Design review of a helical minibinder against a DUF3284 protein

The target was a DUF3284 domain-containing protein from Amylolactobacillus, and the sequence used may be just one domain of it.

Target sequence: MRAKVVANVPAKYFFNKITESVIEDIKQQTGTVLSRSQLKDFSFDKKFANGQYGKLEVTDFKDDELYAYEMHSGKNAHKVSYRIKPLGEKKSELSYVEHVSGSSATVDLNNKLTGFILGWVRRKRLKQMGKKIEEFYQQTLANTESN

Starting design, a 94-residue minibinder: SYEELIRLARETDRIARRMLREGRNPSVAEALRSASEDLIREFFREFERLLEEDEESDDSSEEADAEQDRKEAEVFEKYRRKFRRLLRELRRYQ

A model of the two together, with the target as the first chain:
């Protein structure tokens, strides 16, 4: 599954908000407060919003550019990446990529239906996240201007 | 509502498979299972077309987003009702 989200925020700001969310999630799941430099190769047990349980390992982290992880659940691995690309000084694009490995191909239409709908939910949540980040950025600008 | 569609489709399939294993009304169970698969295929065609039209649109306004959300919800509700009717029919022969 692939999705792109354009947001009217600088790439650094967009990536920082994603990173803050990741660090907060790790804190909530494990009680551990990490710095950015400690993210790569960190692993923990996580319950995802879709109800899945898995072991998450951060596989790549590059400031202002890339956050990637792998989740292992049963015999399947989910590889996920968030890549940020600047489109201008105050405009950026998130490229989200998800790949499932170790899954067998299926002709079961109920499983295909479930996978399709859950992919659509993830796209909706990514768009919502982009809009919230834009709103938060505008608040930051308003506060700075009131100095 | 999307969760309800997933649940109804899976429940329909579960009941039909059980009827076939038990030999209860096997011709009816097979016909209704086939109808369930046809509903899923119809859903894919309709929903994928909605998504393609949205991607081709250059309008990213809040009004366009709300209209797309409304169209998607209508398709989910349409197929939720169709699956509910199919599940009701299966339960008559269970």
């Amino acid at each position: 599954m692939r999705a792109k989200v354009v947001a009217n925020v600088p790439a650094k700001y967009f990536f920082n908000k994603i990173t803050e969310s990741v660090i907060e999630d790790i804190k909530q799941q494990t009680g551990t407060v990490l710095s950015r430099s400690q993210l790569k190769d960190f692993s923990f047990d996580k319950k995802f919003a879709n109800g899945q349980y898995g072991k998450l390992e951060v596989t790549d982290f590059k400031d202002d550019e890339l956050y990637a992880y792998e989740m292992h659940s049963g015999k399947n691995a989910h590889k996920v990446s968030y890549r940020i690309k600047p489109l201008g000084e105050k405009k950026s694009e998130l490229s989200y990529v998800e790949h499932v490995s170790g899954s067998s191909a299926t002709v079961d239409l109920n499983n295909k239906l479930t996978g399709f709908i859950l992919g659509w939910v993830r796209r909706k949540r990514l768009k919502q996240m982009g809009k919230k980040i834009e709103e938060f950025y505008q608040q930051t600008l308003a506060n700075t201007e009131s100095n | 509502s999307y969760e309800e569609l997933i649940r109804l489709a899976r429940e329909t399939d579960r009941i039909a498979r059980r009827m076939l294993r038990e030999g209860r009304n096997p011709s009816v169970a097979e016909a209704l299972r086939s109808a369930s698969e046809d509903l899923i295929r119809e859903f894919f065609r309709e929903f994928e077309r909605l998504l393609e039209e949205d991607e081709e649109s250059d309008d990213s306004s809040e009004e366009a987003d709300a209209e797309q959300d409304r169209k998607e919800a209508e398709v989910f509700e349409k197929y939720r009702r169709k699956f509910r009717r199919l599940l009701r029919e299966l339960r008559r022969y269970q």

The site was a largely helical stretch of the target. It offered hydrophobic side chains at Leu109, Leu113, Phe116, Ile117, Trp120 and Val121, followed by basic ones at Lys124, Lys127 and Lys131. Nothing was measured in the lab: all structures were computed, and each outcome was called from a model's assessment of the interface. Every candidate was made from the best design so far, called the baseline, and compared with it. All changes were to the binder.

The first candidate was Phe43Tyr/Phe44Glu, in the binder's second helix. Phe43 had packed against the target's Leu113, Phe116 and Ile117, and Phe44 against Lys112, Leu113 and Phe116. Predicted affinity fell far below the baseline. The model could not place the binder with confidence, so there were no new contacts to read. Bringing a hydroxyl and a charge onto a hydrophobic patch probably cost too much in lost hydration, though the two changes could not be separated.

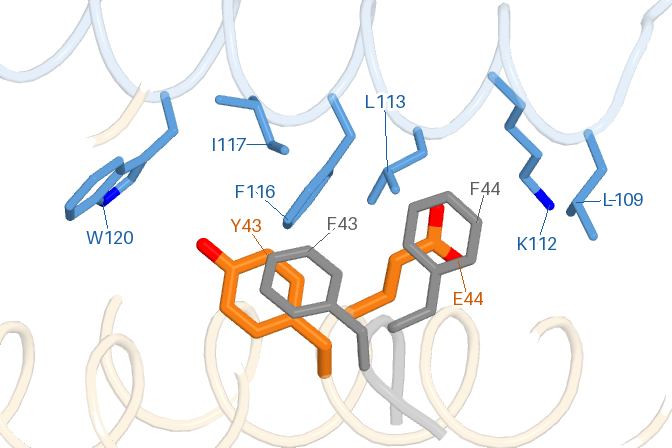
Phe43Tyr/Phe44Glu near the target's Leu113, Phe116 and Ile117, with old side chains in gray, new ones in orange and target residues in blue. In every panel, a dashed line is a polar contact in that particular model; the text counts only contacts that most of the models share.

Next came Ile40Glu/Phe44Trp. Ile40, a turn earlier in the same helix, had rested on the target's Leu109, Asn110 and Leu113, next to the patch under Phe44. Relative to the baseline, modelled affinity was lowered. Glu40 reached only Leu113, while Trp44 kept Lys112 and Phe116 but lost Leu113. The binder's Arg41 and Glu48 also came away from the target. A carboxylate among leucines, an oversized ring, or both may have loosened the fit.

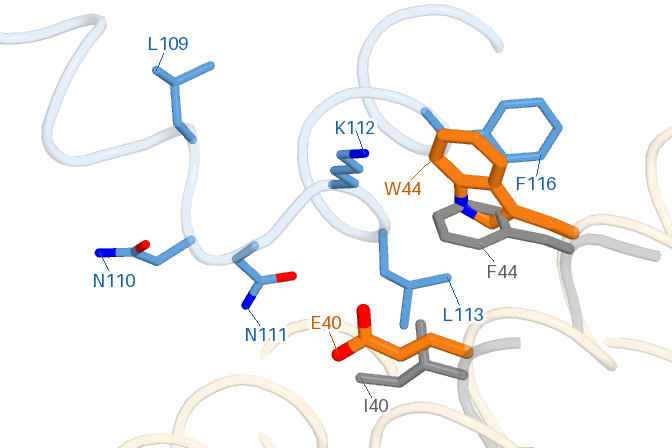
Ile40Glu/Phe44Trp beside the target's Leu109, Lys112, Leu113 and Phe116.

Phe47Ser/Asp69Gln replaced a second-helix ring that lay on the target's Phe116 and Trp120, and a third-helix acid that paired with Lys124. With these changes, the complex was predicted to be about as stable as before. Ser47 still touched both aromatics, whereas Gln69 made no lasting contact. The binder's Tyr2 picked up Lys124 and its Leu5 reached Ile117, which may have offset the losses. The baseline stayed.

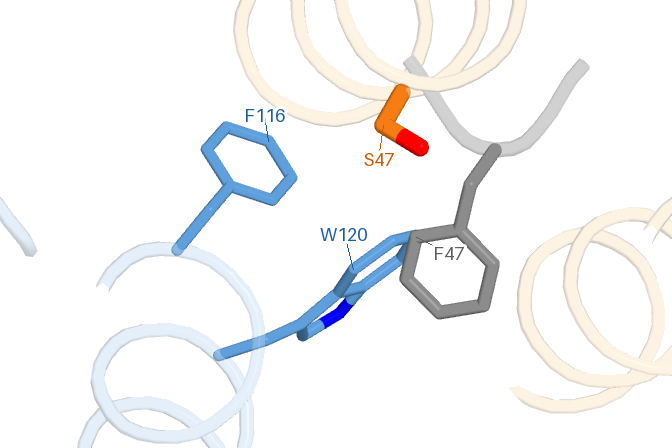
Phe47Ser next to the target's Phe116 and Trp120.

Asp65Glu lengthened a third-helix acid that formed a salt bridge with the target's Lys131. In the model, this was a neutral change for binding. Glu65 made the same bridge, presumably because a flexible lysine can meet an acid of either length.

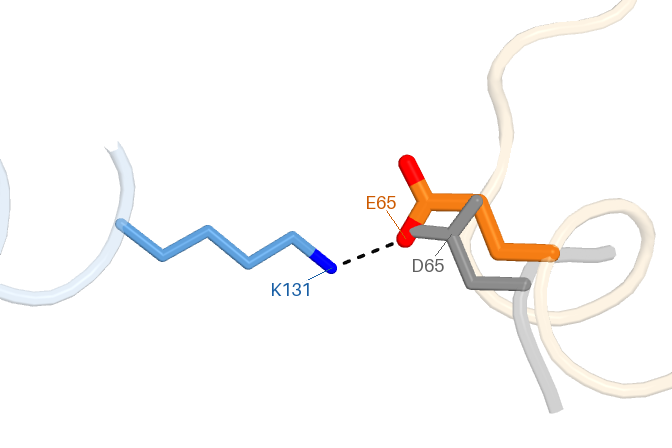
Asp65Glu with the target's Lys131.

Phe43Ser/Phe44Val shrank both rings that covered the target's Leu113 and Phe116. Computed affinity was diminished versus the baseline. Ser43 only grazed Leu113, Val44 kept Leu113 and Phe116, and the binder's Phe47 lost its contact with Phe116. The smaller pair probably left the patch poorly covered, although neither change could be blamed alone.

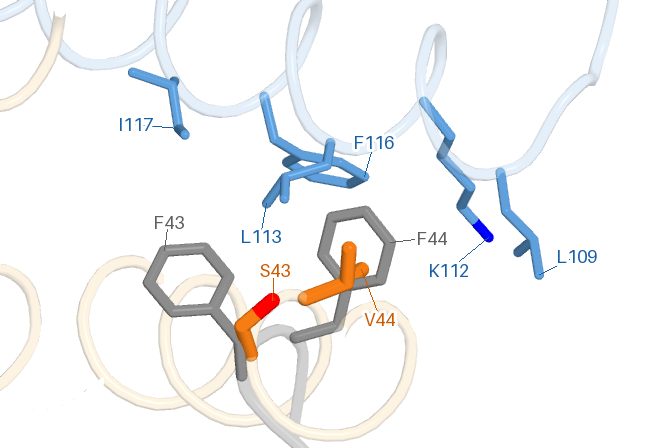
Phe43Ser/Phe44Val facing the target's Leu113, Phe116 and Ile117.

Glu30Arg reversed the charge of a second-helix residue that had no regular contact with the target. Predicted affinity was neither raised nor lowered. Arg30 found no partner either, so the position appeared to lie outside the interface.

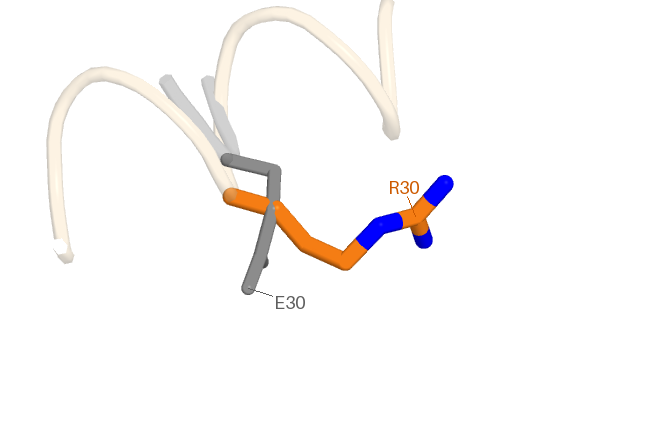
Glu30Arg, with no target residue near enough to be drawn.

Asp13Gly removed a first-helix side chain that just brushed the target's Asn110. The modelled complex remained about as stable as the baseline. Gly13 was similarly marginal, suggesting that the acid had contributed little.

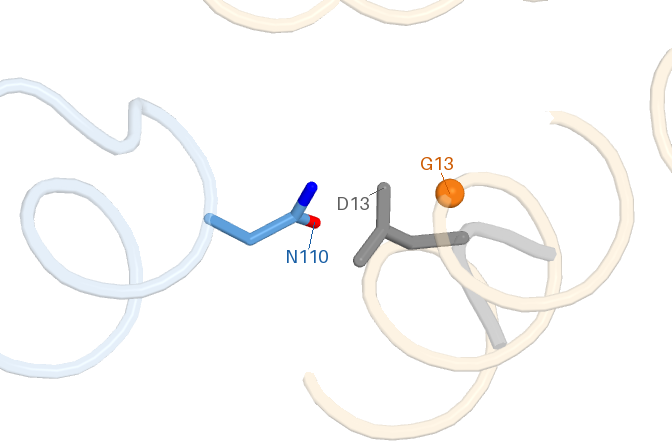
Asp13Gly near the target's Asn110.

Glu37Ile/Glu72Val made two acids hydrophobic. Glu37, in the second helix, had packed on the target's Leu109. Glu72, in the third, had lain against Trp120, hydrogen-bonded to it and formed a salt bridge with Lys124. The pair was a predicted downgrade to binding. Ile37 still met Leu109 and Val72 still met Trp120, but the hydrogen bond and salt bridge were gone. Their loss was a plausible cause, though the binder's Arg10, Ile40 and Arg41 also lost contacts around Leu109 and Asn110.

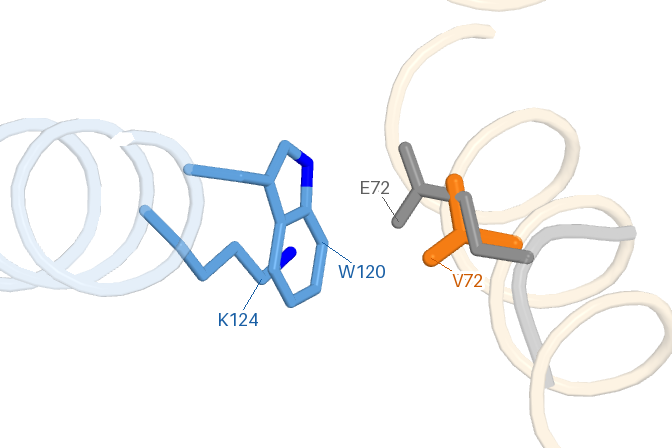
Glu72Val beside the target's Trp120 and Lys124.

Phe76Ile replaced a third-helix ring that packed against the target's Ile117 and Trp120. Expected affinity stayed near the baseline. Ile76 held only Trp120, but the binder's Leu5 now touched Ile117, perhaps making up for the smaller side chain.

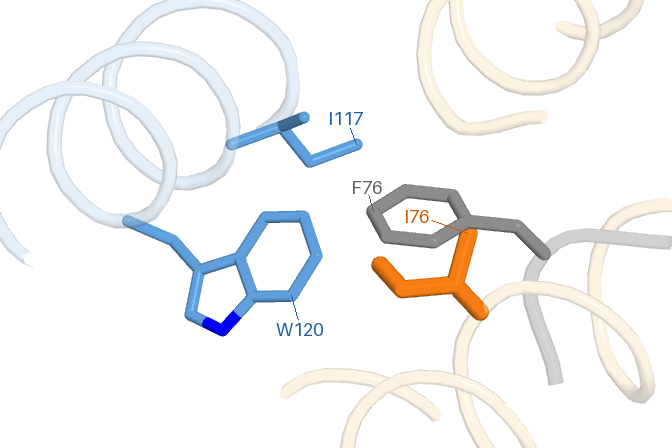
Phe76Ile with the target's Ile117 and Trp120.

Glu55Asp shortened a second-helix acid that had no persistent contact with the target. Relative to the baseline, predicted affinity was raised. Asp55 formed a salt bridge with the target's Arg123. The binder's Asp54 also paired with that arginine, Leu51 packed against it, and the backbone of Ser60 hydrogen-bonded to Lys131. The shorter side chain seemed to place its charge where Arg123 could meet it, letting the neighboring residues settle in too. This candidate became the baseline.

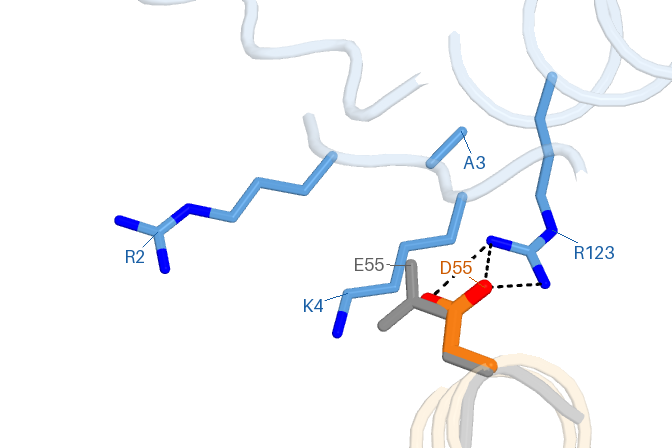
Glu55Asp near the target's Arg2, Ala3, Lys4 and Arg123, with the old binder laid onto the new pose.

Phe44Met/Leu51Met followed. Phe44 had sat on the target's Lys112, Leu113 and Phe116, while Leu51 had packed on Trp120 and Arg123 and hydrogen-bonded to Arg123 through its backbone. With both changes, the complex was computed to be more stable. Met44 kept Leu113 and Phe116 but let go of Lys112, and Met51 added Phe116 to the leucine's contacts. The binder's Asp55 now also touched Ala3 and Lys4 on a target strand, hydrogen-bonding to the Lys4 backbone. Long, flexible hydrophobic side chains may have fitted around Phe116 more closely, but neither methionine was tried alone. Both were carried forward with Asp55 as the new baseline.

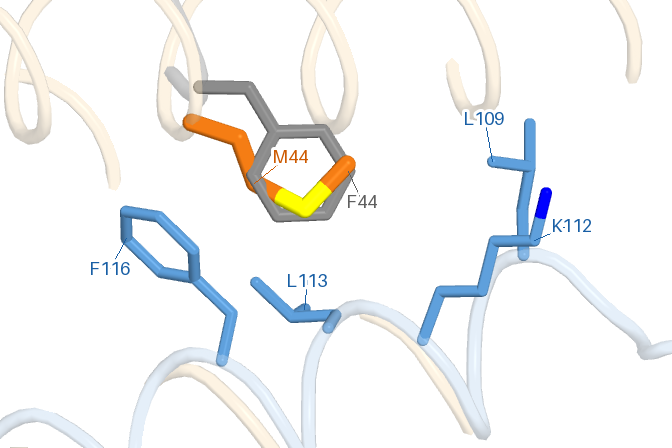
Phe44Met beside the target's Lys112, Leu113 and Phe116.

Arg10Tyr/Glu37Asn came next. In this baseline, Arg10 of the first helix hydrogen-bonded to the target's Asn111 and Thr114, and met Asn110 through both packing and a backbone hydrogen bond. Glu37 still lay on Leu109. The model treated the pair as neutral for binding. Tyr10 kept only the backbone bond, and Asn37 stayed on Leu109. The arginine's side-chain bonds apparently added little, perhaps because water could replace them.

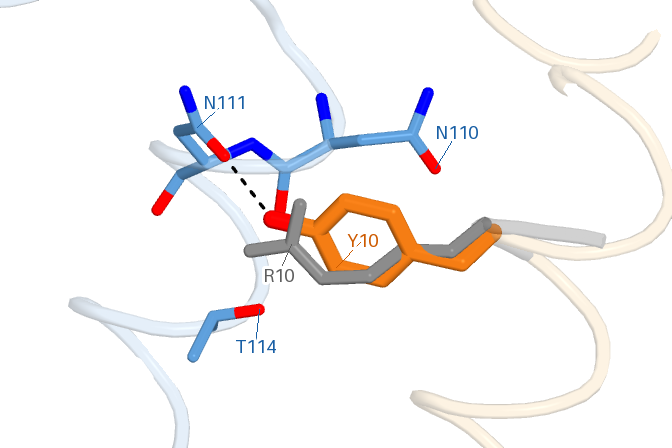
Arg10Tyr near the target's Asn110, Asn111 and Thr114.

Tyr2His/Arg10Ala trimmed the same arginine and changed a first-helix ring that rested on the target's Ile117, Trp120 and Val121. Predicted affinity held at about the baseline level. His2 retained the tyrosine's packing, and Ala10 kept the backbone bond to Asn110. A smaller ring seemed sufficient at position 2.

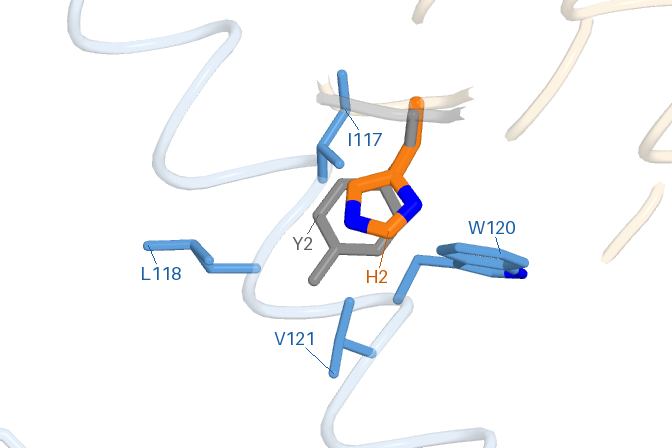
Tyr2His against the target's Ile117, Trp120 and Val121.

Arg10Ala was also tried alone, removing the side chain that reached the target's Asn110, Asn111 and Thr114. Modelled affinity moved neither up nor down appreciably. Ala10 now scarcely met Asn110, while the binder's Asp13 packed against that residue and Asp55 lost Ala3. Even the backbone bond therefore looked dispensable.

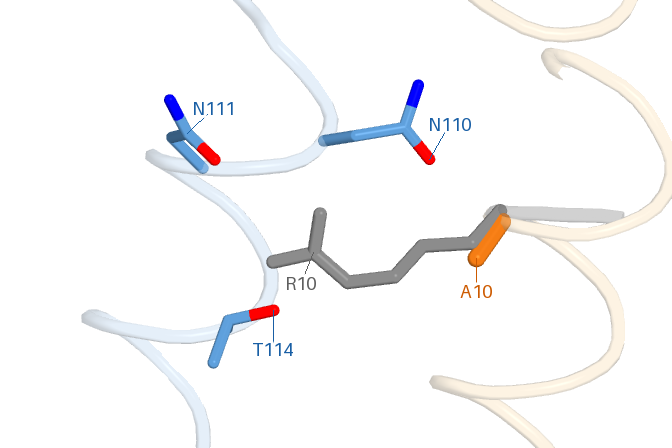
Arg10Ala near the target's Asn110, Asn111 and Thr114.

Ile6Val shortened a first-helix side chain that packed on the target's Thr114 and Ile117. The complex was expected to be about as stable as before. Val6 made only glancing contact with Leu113, Thr114 and Ile117, and the binder's Phe76 lost Ile117. The contacts did not explain why this thinner packing was tolerated.

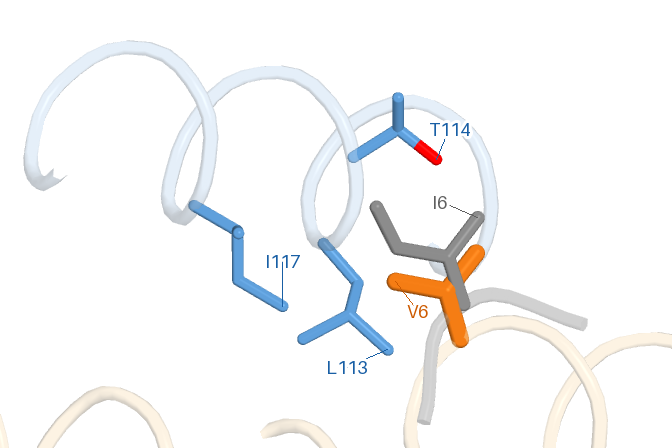
Ile6Val with the target's Leu113, Thr114 and Ile117.

The best design overall carried Phe44Met/Leu51Met/Glu55Asp. It was predicted to bind better than the starting design, with a confidently modelled interface.

Final sequence: SYEELIRLARETDRIARRMLREGRNPSVAEALRSASEDLIREFMREFERLMEEDDESDDSSEEADAEQDRKEAEVFEKYRRKFRRLLRELRRYQ

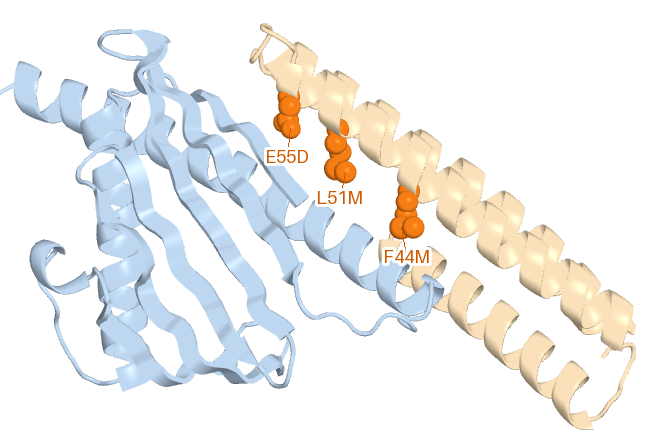
The whole final complex, with the target in pale blue, the binder in pale orange and the side chains changed from the start as orange spheres.

For this target, the predictions favored hydrophobic cover from the binder's second helix over the target's Leu109, Leu113, Phe116, Ile117 and Trp120. The preferred set was Ile40, Phe43 and methionines at 44 and 51. Candidates with an acid at 40 or 44, tyrosine or serine at 43, or tryptophan or valine at 44 all fared worse. These were best avoided, with the caveat that each was tried only as part of a pair.

The predictions also favored binder acids facing the target's basic residues. Aspartate at 55, reaching Arg123, was the only gain traced to a single change, and Asp54 beside it bridged Arg123 and Lys127. Glu72, bonded to Trp120 and Lys124, looked worth keeping over a hydrophobic replacement, since its partner in that candidate, position 37, tolerated asparagine in another. Either acid served at 65. Binder positions 2, 6, 10, 13, 30, 47, 69 and 76 accepted the changes tried with little predicted effect, and appeared to offer the most room for variation.